# Shaping a minibinder against a stress-response A/B barrel protein

A valine on one strand of the target, a stress-response A/B barrel domain-containing protein, presents both a hydrophobic side chain and a backbone open to hydrogen bonding. A 79-residue helical minibinder lies across it.

Target sequence: MTQRLLVLYPEPADRAAFEQHYRDVHLPLCARLPGVRQISFAIGIDRSPYFAVFAATFDDAEALRAALDSPEGQAVAEDVPRYATGGATVIDFPVESFDVG

Starting binder: SKLEAAKEVAEFYIYNFRHYAENPETSLAILRINLSGFRNQVERFERRFQGEEAAEFKRYLREVLSEFERIVEEREANQ

Modelled complex:
């Protein structure tokens, strides 16, 4: 079953610094995750407890675990504190699709 | 109240970390990020609530933070 990883970022100390590092450094690192199928994100979310959200999709839970355990996954995790001064929360879950016609 | 709402947020971070830490197959990457998030919540709570009414909960948060730091350290040593 398709597995999704979600990262929620509360307000950082410096929005511009967050966005610059995220776009220039962090997202390229995430794109190298083995088995990643899709990445989407939002920055500067209005009327939200979170400033930014990241979503990545993998073929299944084993694929996600392999990606996170890889050197690329370790590099991603080590990079987070360099820009996420407001912290981050990670959750992952299986997803089902609903056809909207 | 604002204090009770903040306690609930902190408890969610505690629950989420423990949920992942209970599974020996959880990737260290998830534990590291969620620990960092919890540490930030503890520090934010401490800055926000400095009165006597929050003192016991702040001690609790620091004890839990120390526990989670030890868990991650042990996983790093066994990687």
């Amino acid at each position: 079953m398709t597995q999704r990883l979600l990262v929620l970022y509360p307000e950082p100390a410096d929005r511009a610094a967050f966005e610059q590092h995220y776009r220039d450094v962090h997202l390229p690192l995430c794109a190298r995750l083995p088995g990643v199928r899709q990445i989407s994100f939002a920055i500067g979310i209005d009327r939200s407890p979170y400033f930014a959200v990241f979503a990545a999709t993998f073929d299944d839970a084993e694929a996600l675990r392999a990606a996170l355990d890889s050197p690329e996954g370790q590099a991603v995790a080590e990079d987070v504190p360099r820009y996420a001064t407001g912290g981050a929360t990670v959750i992952d879950f299986p997803v089902e699709s609903f056809d909207v016609g | 109240s604002k204090l009770e709402a903040a306690k609930e947020v902190a408890e969610f971070y505690i629950y989420n970390f423990r949920h992942y830490a209970e599974n020996p197959e959880t990737s260290l990457a998830i534990l590291r990020i969620n620990l960092s998030g919890f540490r930030n919540q503890v520090e934010r709570f401490e800055r926000r609530f400095q009165g006597e009414e929050a003192a016991e909960f702040k001690r609790y948060l620091r004890e839990v933070l120390s526990e989670f730091e030890r868990i991650v350290e042990e996983r790093e040593a066994n990687q």

Structures and outcomes here are computed rather than measured, with each mutation's effect inferred from the predicted interface.

Initially, binder N16 (helix 1) and N34 (helix 2) hydrogen-bond to the backbone of that valine, target V90. The loop between these helices meets the target helix carrying R65, L68 and D69. Each variant mutates the working design, meaning the best binder so far, and is compared with it.

## 1. Y20I/E25Q

True or false: Y20I/E25Q strengthens binding? False; predicted binding gets weaker. Binder Y20 rests against target I91 and hydrogen-bonds to D92, whereas isoleucine only grazes V90. In the binder's loop, Q25 trades a salt bridge with target R65 for a backbone hydrogen bond. Either loss could matter, and the starting design stays.

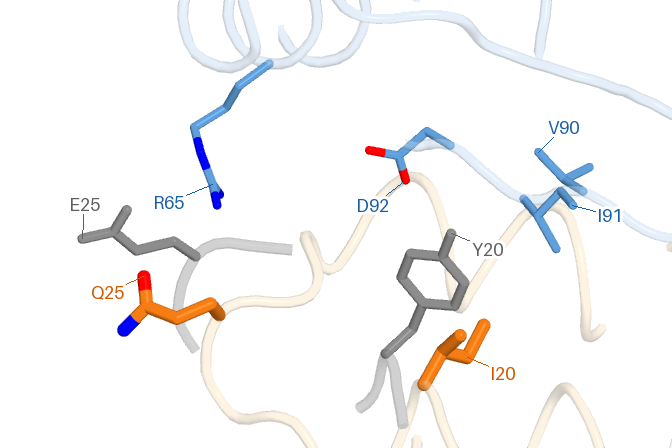
Y20I/E25Q, with old side chains gray, new ones orange, and target R65, V90, I91 and D92 blue. These views use one predicted model apiece and draw its polar contacts as dashes; the text goes by what most predictions agree on, which may be fewer bonds.

## 2. S27M/N34I

Is the S27M/N34I variant a tighter or looser binder? Much looser, by prediction. The mutations remove side chains that hydrogen-bond to target D69 and the V90 backbone. The variant cannot be placed reliably, so its new contacts are unknown.

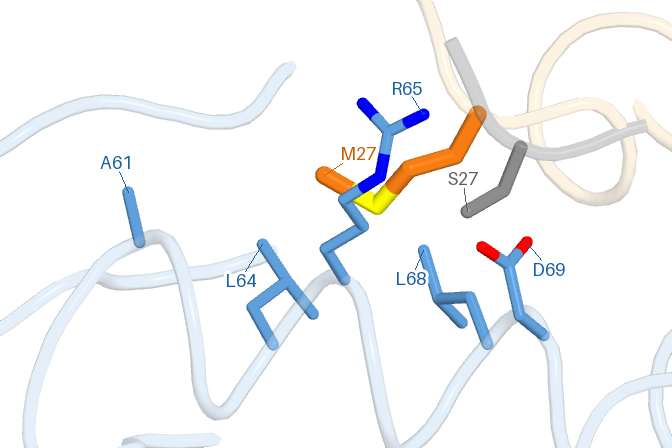
S27M beside target R65, L68 and D69.

## 3. E25K/I30A/N34H

Would E25K/I30A/N34H be expected to raise or lower binding? Lower it sharply, most likely. The binder's position is again uncertain. Lysine may repel target R65, alanine may leave a gap where binder I30 meets target L68 and V90, and histidine may fit the V90 backbone poorly.

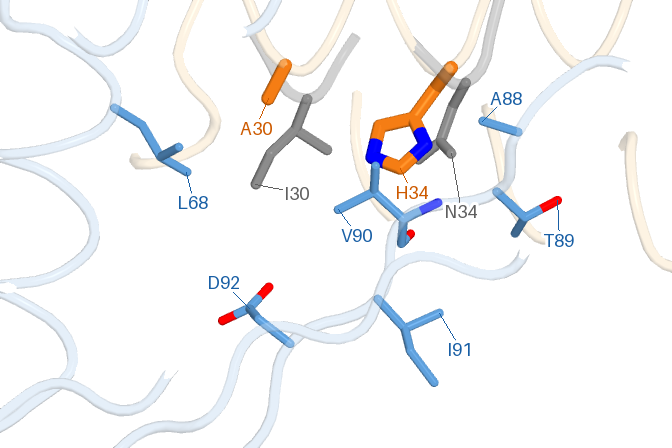
N34H/I30A laid onto the earlier pose, near target L68 and V90.

## 4. Y20M/I33N

If we introduce Y20M/I33N, should the binder improve? No, expect a steep decline. Binder I33, on helix 2, fills a hydrophobic patch of target A77, V80, A88 and V90, which probably suits polar asparagine poorly. The binder docks differently, with N33 against target I91 and M20 only brushing target T89.

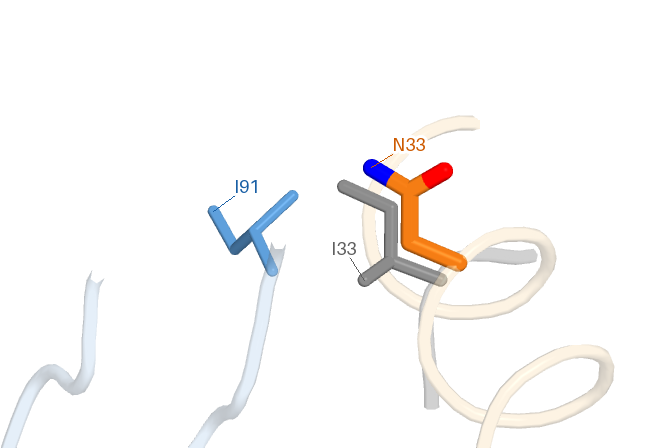
I33N near target I91, with the old binder laid onto the new pose.

## 5. N40S/R44N

True or false: N40S/R44N strengthens binding? True, predicted binding improves, and both mutations enter the working design. These helix 2 positions face a target loop. Binder N40 lies against target G86 and G87, which the smaller serine only skims. N44 replaces arginine's glancing contacts with a hydrogen bond to the target T85 backbone. Short polar side chains may suit this exposed backbone.

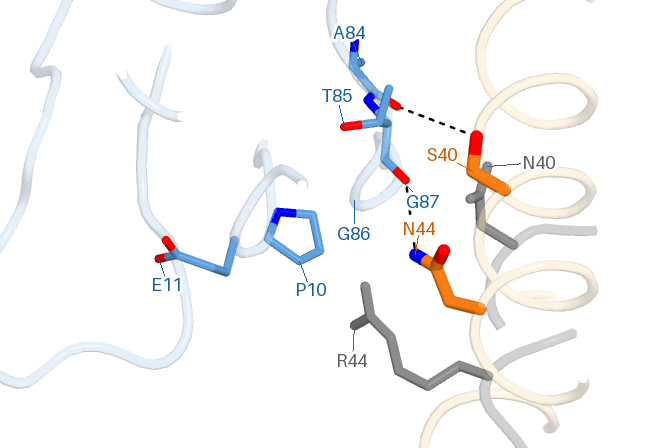
N40S/R44N beside target E11, T85, G86 and G87.

## 6. F12R/N16M/Y20E

Does F12R/N16M/Y20E make a tighter or looser binder? Far looser, as modelled. On helix 1, R12 loses phenylalanine's contact with target T89. M16 reaches that threonine but gives up the hydrogen bond to target V90. E20 abandons target I91 and D92, perhaps repelled by the aspartate.

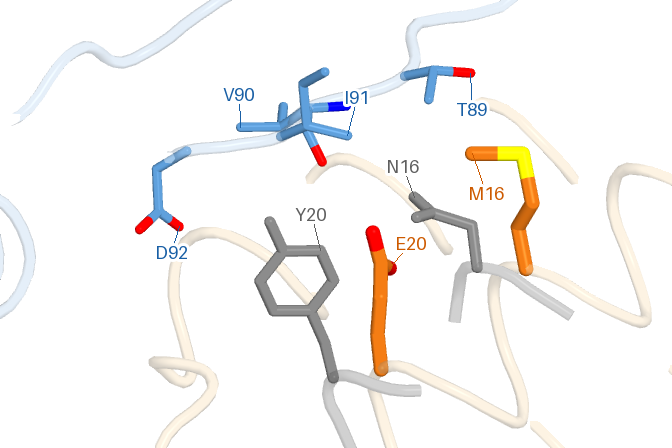
Y20E/N16M along target T89 to D92.

## 7. N34L/G37S

Should N34L/G37S raise or lower binding? A large drop is predicted. Binder L34 still touches target V90, but its side chain cannot hydrogen-bond, and binder N16 loses its bond there too. S37, on helix 2, gains a bond to the target A88 backbone, apparently without compensating.

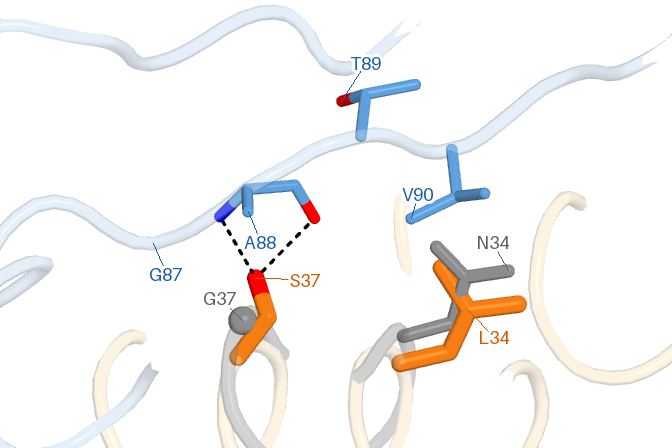
N34L/G37S along target G87 to V90.

## 8. Y20W/E25R/I30F

Should we expect improvement from Y20W/E25R/I30F? No, expect a large decline. Binder W20 keeps contact with target I91 but loses the bonds to D92, and R25 forfeits the salt bridge to target R65. F30 adds contact with target I91, yet binder N16 loses its V90 bond, suggesting that extra bulk disturbs the fit.

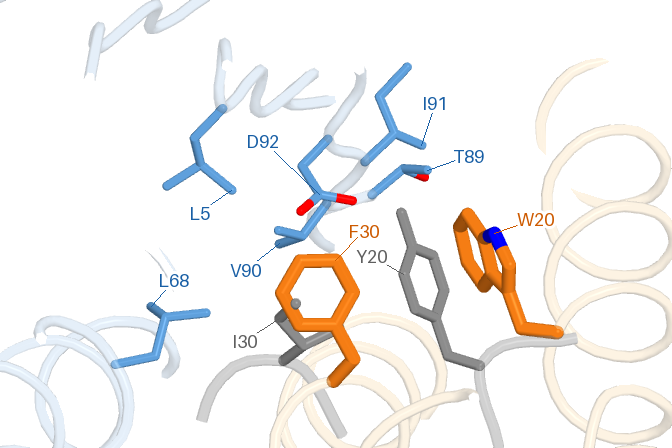
I30F/Y20W near target L68, V90, I91 and D92.

## 9. V9I/Y13M/S66P

True or false: V9I/Y13M/S66P strengthens binding? True, computed binding improves, and all three mutations carry forward. On helix 1, the slightly larger I9 reaches target P10 and P49, where valine has no lasting contact. M13 exchanges a hydrogen bond to target T89 for contact with G87. Binder position 66, on helix 3, stays off the interface. The new nonpolar contacts are a plausible cause, though no mutation is tested alone.

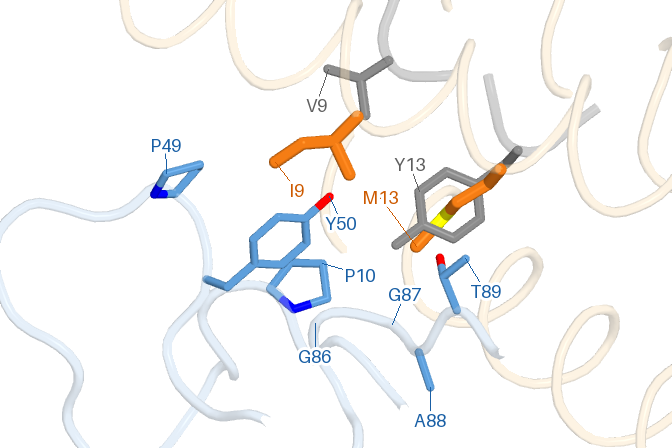
Y13M/V9I near target P10, P49, G87 and T89.

## 10. S27K/Q41Y

Is S27K/Q41Y tighter or looser than the working design? Neither; predicted affinity is about equal, and neither mutation is kept. Binder K27 turns a hydrogen bond with target D69 into a salt bridge, and Y41 settles against target P10. Losses elsewhere, including binder I9's contact with that proline, may cancel these gains.

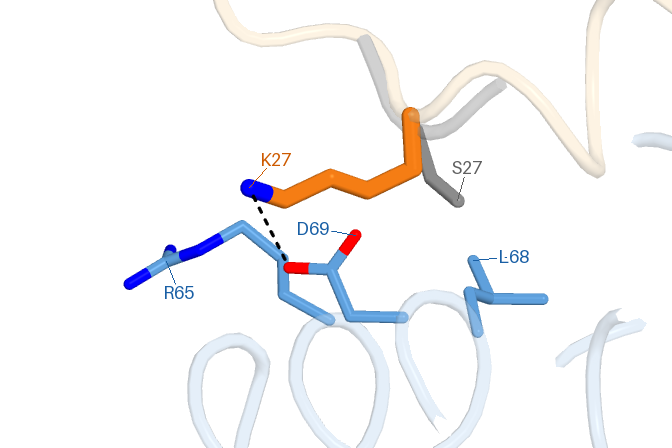
S27K beside target R65, L68 and D69.

## 11. L28P/I33E/Q41I

Would L28P/I33E/Q41I be expected to raise or lower binding? Lower it greatly. Binder E33 brings charge to the hydrophobic patch, keeping target A77 but losing V80 and V90, and the binder shifts. Its positions 28 and 41 make only faint contacts before and after, although proline might alter the start of helix 2.

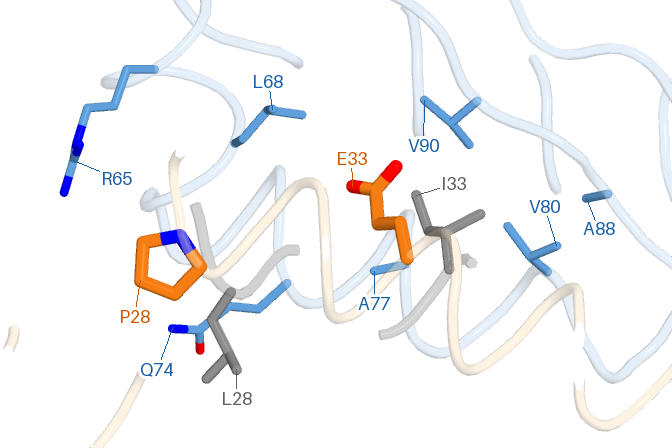
I33E/L28P near target R65, A77, V80 and V90.

## 12. I33P/S36A/S40L

If we introduce I33P/S36A/S40L, should the binder improve? No, expect a severe decline. Binder P33 retains only target V90 and may bend helix 2. A36 lets go of target P81, while L40 moves from target T85 onto P81. Binder S27 and I30 also leave target L68.

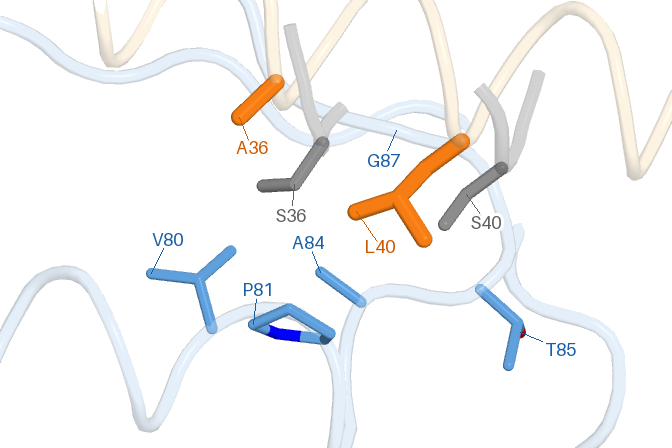
S40L/S36A near target P81, A84 and T85.

## 13. N16F/N34V

True or false: N16F/N34V strengthens binding? False; modelled binding gets much weaker. Binder F16 and V34 touch target I91 and V90 respectively, but neither replaces asparagine's hydrogen bond to the V90 backbone. Covering polar backbone groups without pairing them is probably costly.

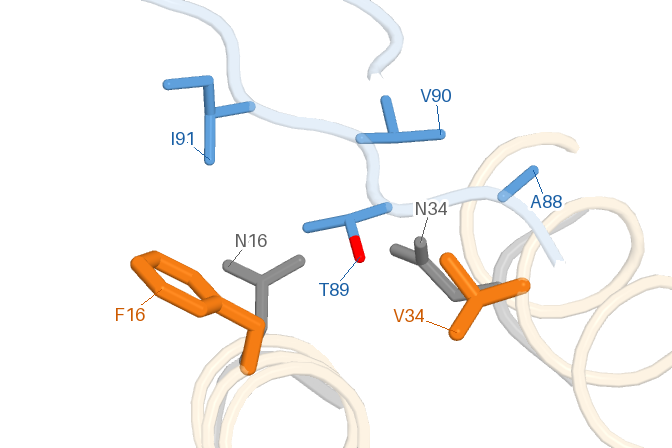
N16F/N34V along target A88 to I91.

## 14. M13R/Y20H/N44L

Is the M13R/Y20H/N44L variant tighter or looser? Much looser, the prediction says. Binder R13 gains hydrogen bonds to target T89 and the G86 backbone. However, the shorter H20 bonds to the target V90 backbone instead of D92, and L44 slips off target G86. The losses seem to dominate.

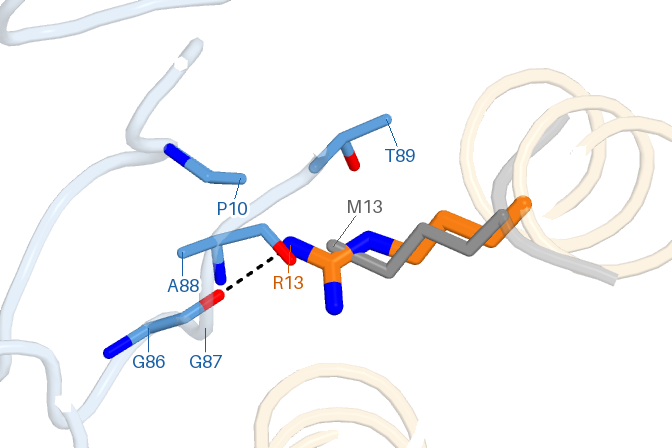
M13R beside target G86, G87 and T89.

## 15. A29T/Q41F

Would A29T/Q41F be expected to raise or lower binding? Raise it, most likely, and both mutations join the working design. On helix 2, T29 keeps alanine's contact with target L68 and adds a hydrogen bond to its backbone. F41 lies against target P10 and G86, which glutamine only grazes. Aromatic rings pair well with proline and glycine, but either mutation could supply the gain.

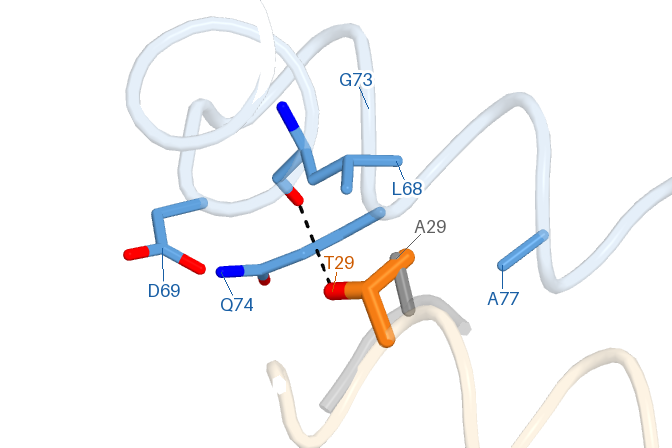
A29T beside target L68, D69 and G73.

## 16. M13I/G37S/N44E

Should we expect M13I/G37S/N44E to improve the binder? No, expect a decline. Binder position 13 remains marginal, while S37 presses on target G87 and A88, possibly crowding them. E44 reaches target A13 but loses asparagine's bond to the E11 backbone and brings negative charge near that target glutamate.

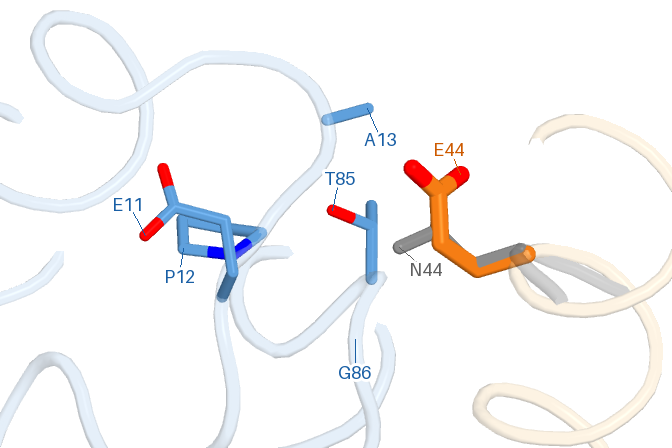
N44E near target E11, A13, T85 and G86.

## 17. M13L/F41R/N78Q

True or false: M13L/F41R/N78Q strengthens binding? False; predicted binding is essentially unchanged, so the working design stays. Binder L13 gains contact with target T89, and R41 keeps target P10 while bonding to the G86 backbone. Binder position 78 remains off the interface. Losses, such as binder N44's bond to target E11, may offset the gains.

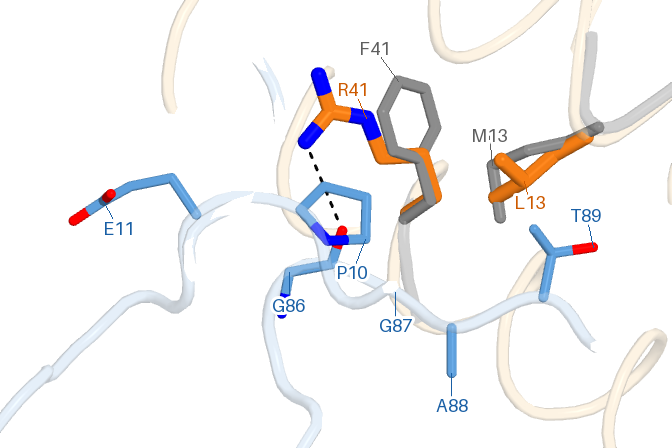
F41R/M13L near target P10, G86 and T89.

## 18. I9Y/I30R/N44Y

Does I9Y/I30R/N44Y give a tighter or looser binder? Far looser, as computed. Binder Y9 gives up target P49 and hydrogen-bonds to T89, while R30 adds a V90 backbone bond and a salt bridge to target D92. Binder Y20 loses a bond to D92, perhaps through competition, and Y44 only skims target T85.

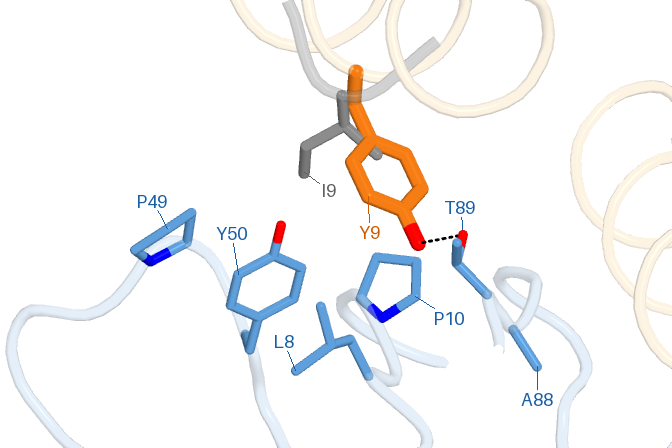
I9Y among target P10, P49, Y50 and T89.

## 19. Y20V/G37M

Should Y20V/G37M raise or lower binding? It is predicted to fall sharply. Binder M37 spreads across target V80, P81, A84, G87 and A88, far beyond glycine's reach, but V20 loses tyrosine's hold on target I91 and D92. Whether methionine itself helps or harms is unresolved.

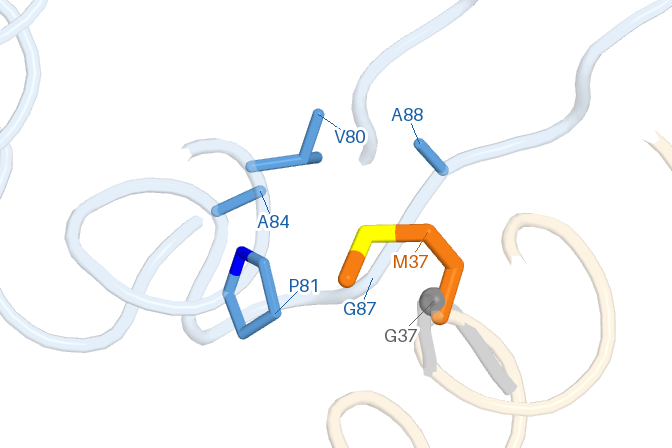
G37M among target V80, P81, A84, G87 and A88.

## The resulting design

The best design overall is variant 15, which carries V9I/Y13M/A29T/N40S/Q41F/R44N/S66P. It is predicted to bind far better than the start, with a confidently modelled interface.

Final binder: SKLEAAKEIAEFMIYNFRHYAENPETSLTILRINLSGFRSFVENFERRFQGEEAAEFKRYLREVLPEFERIVEEREANQ

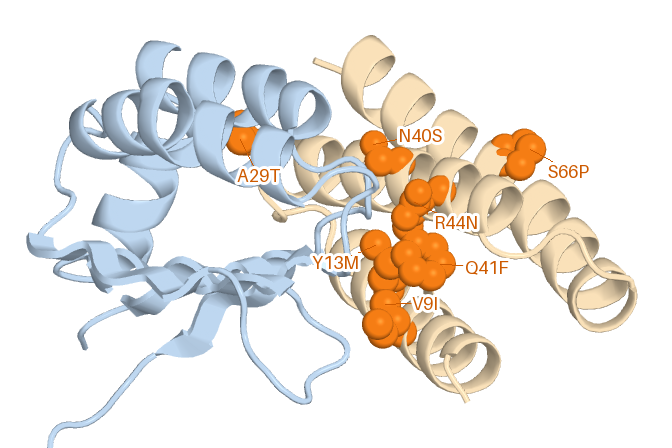
The final complex, with the target pale blue, the binder pale orange and side chains that differ from the start as orange spheres.

## What this target wants

Every variant combines mutations, so preferences at single positions are inferences. At the center, the predictions favor binder asparagines at 16 and 34 to pair with the target V90 backbone, and tyrosine at 20 to reach target I91 and D92. They also favor isoleucines at 30, against target L68, and at 33, against target A77 and V90.

Predicted gains come around the rim. They accompany binder I9 against target P10 and P49, T29 bonding to the target L68 backbone, F41 against target P10, and the small polar S40 and N44 beside the target's T85 loop. Binder positions 13 and 41 appear to accept several kinds of side chain.

The predictions disfavor hydrophobic replacements for the central asparagines, any tested substitute for binder Y20 or I30, and polar residues or proline at 33. No variant enlarging binder G37 or N44 fares well, and new contacts elsewhere do not appear to repay lost hydrogen bonds to the target strand.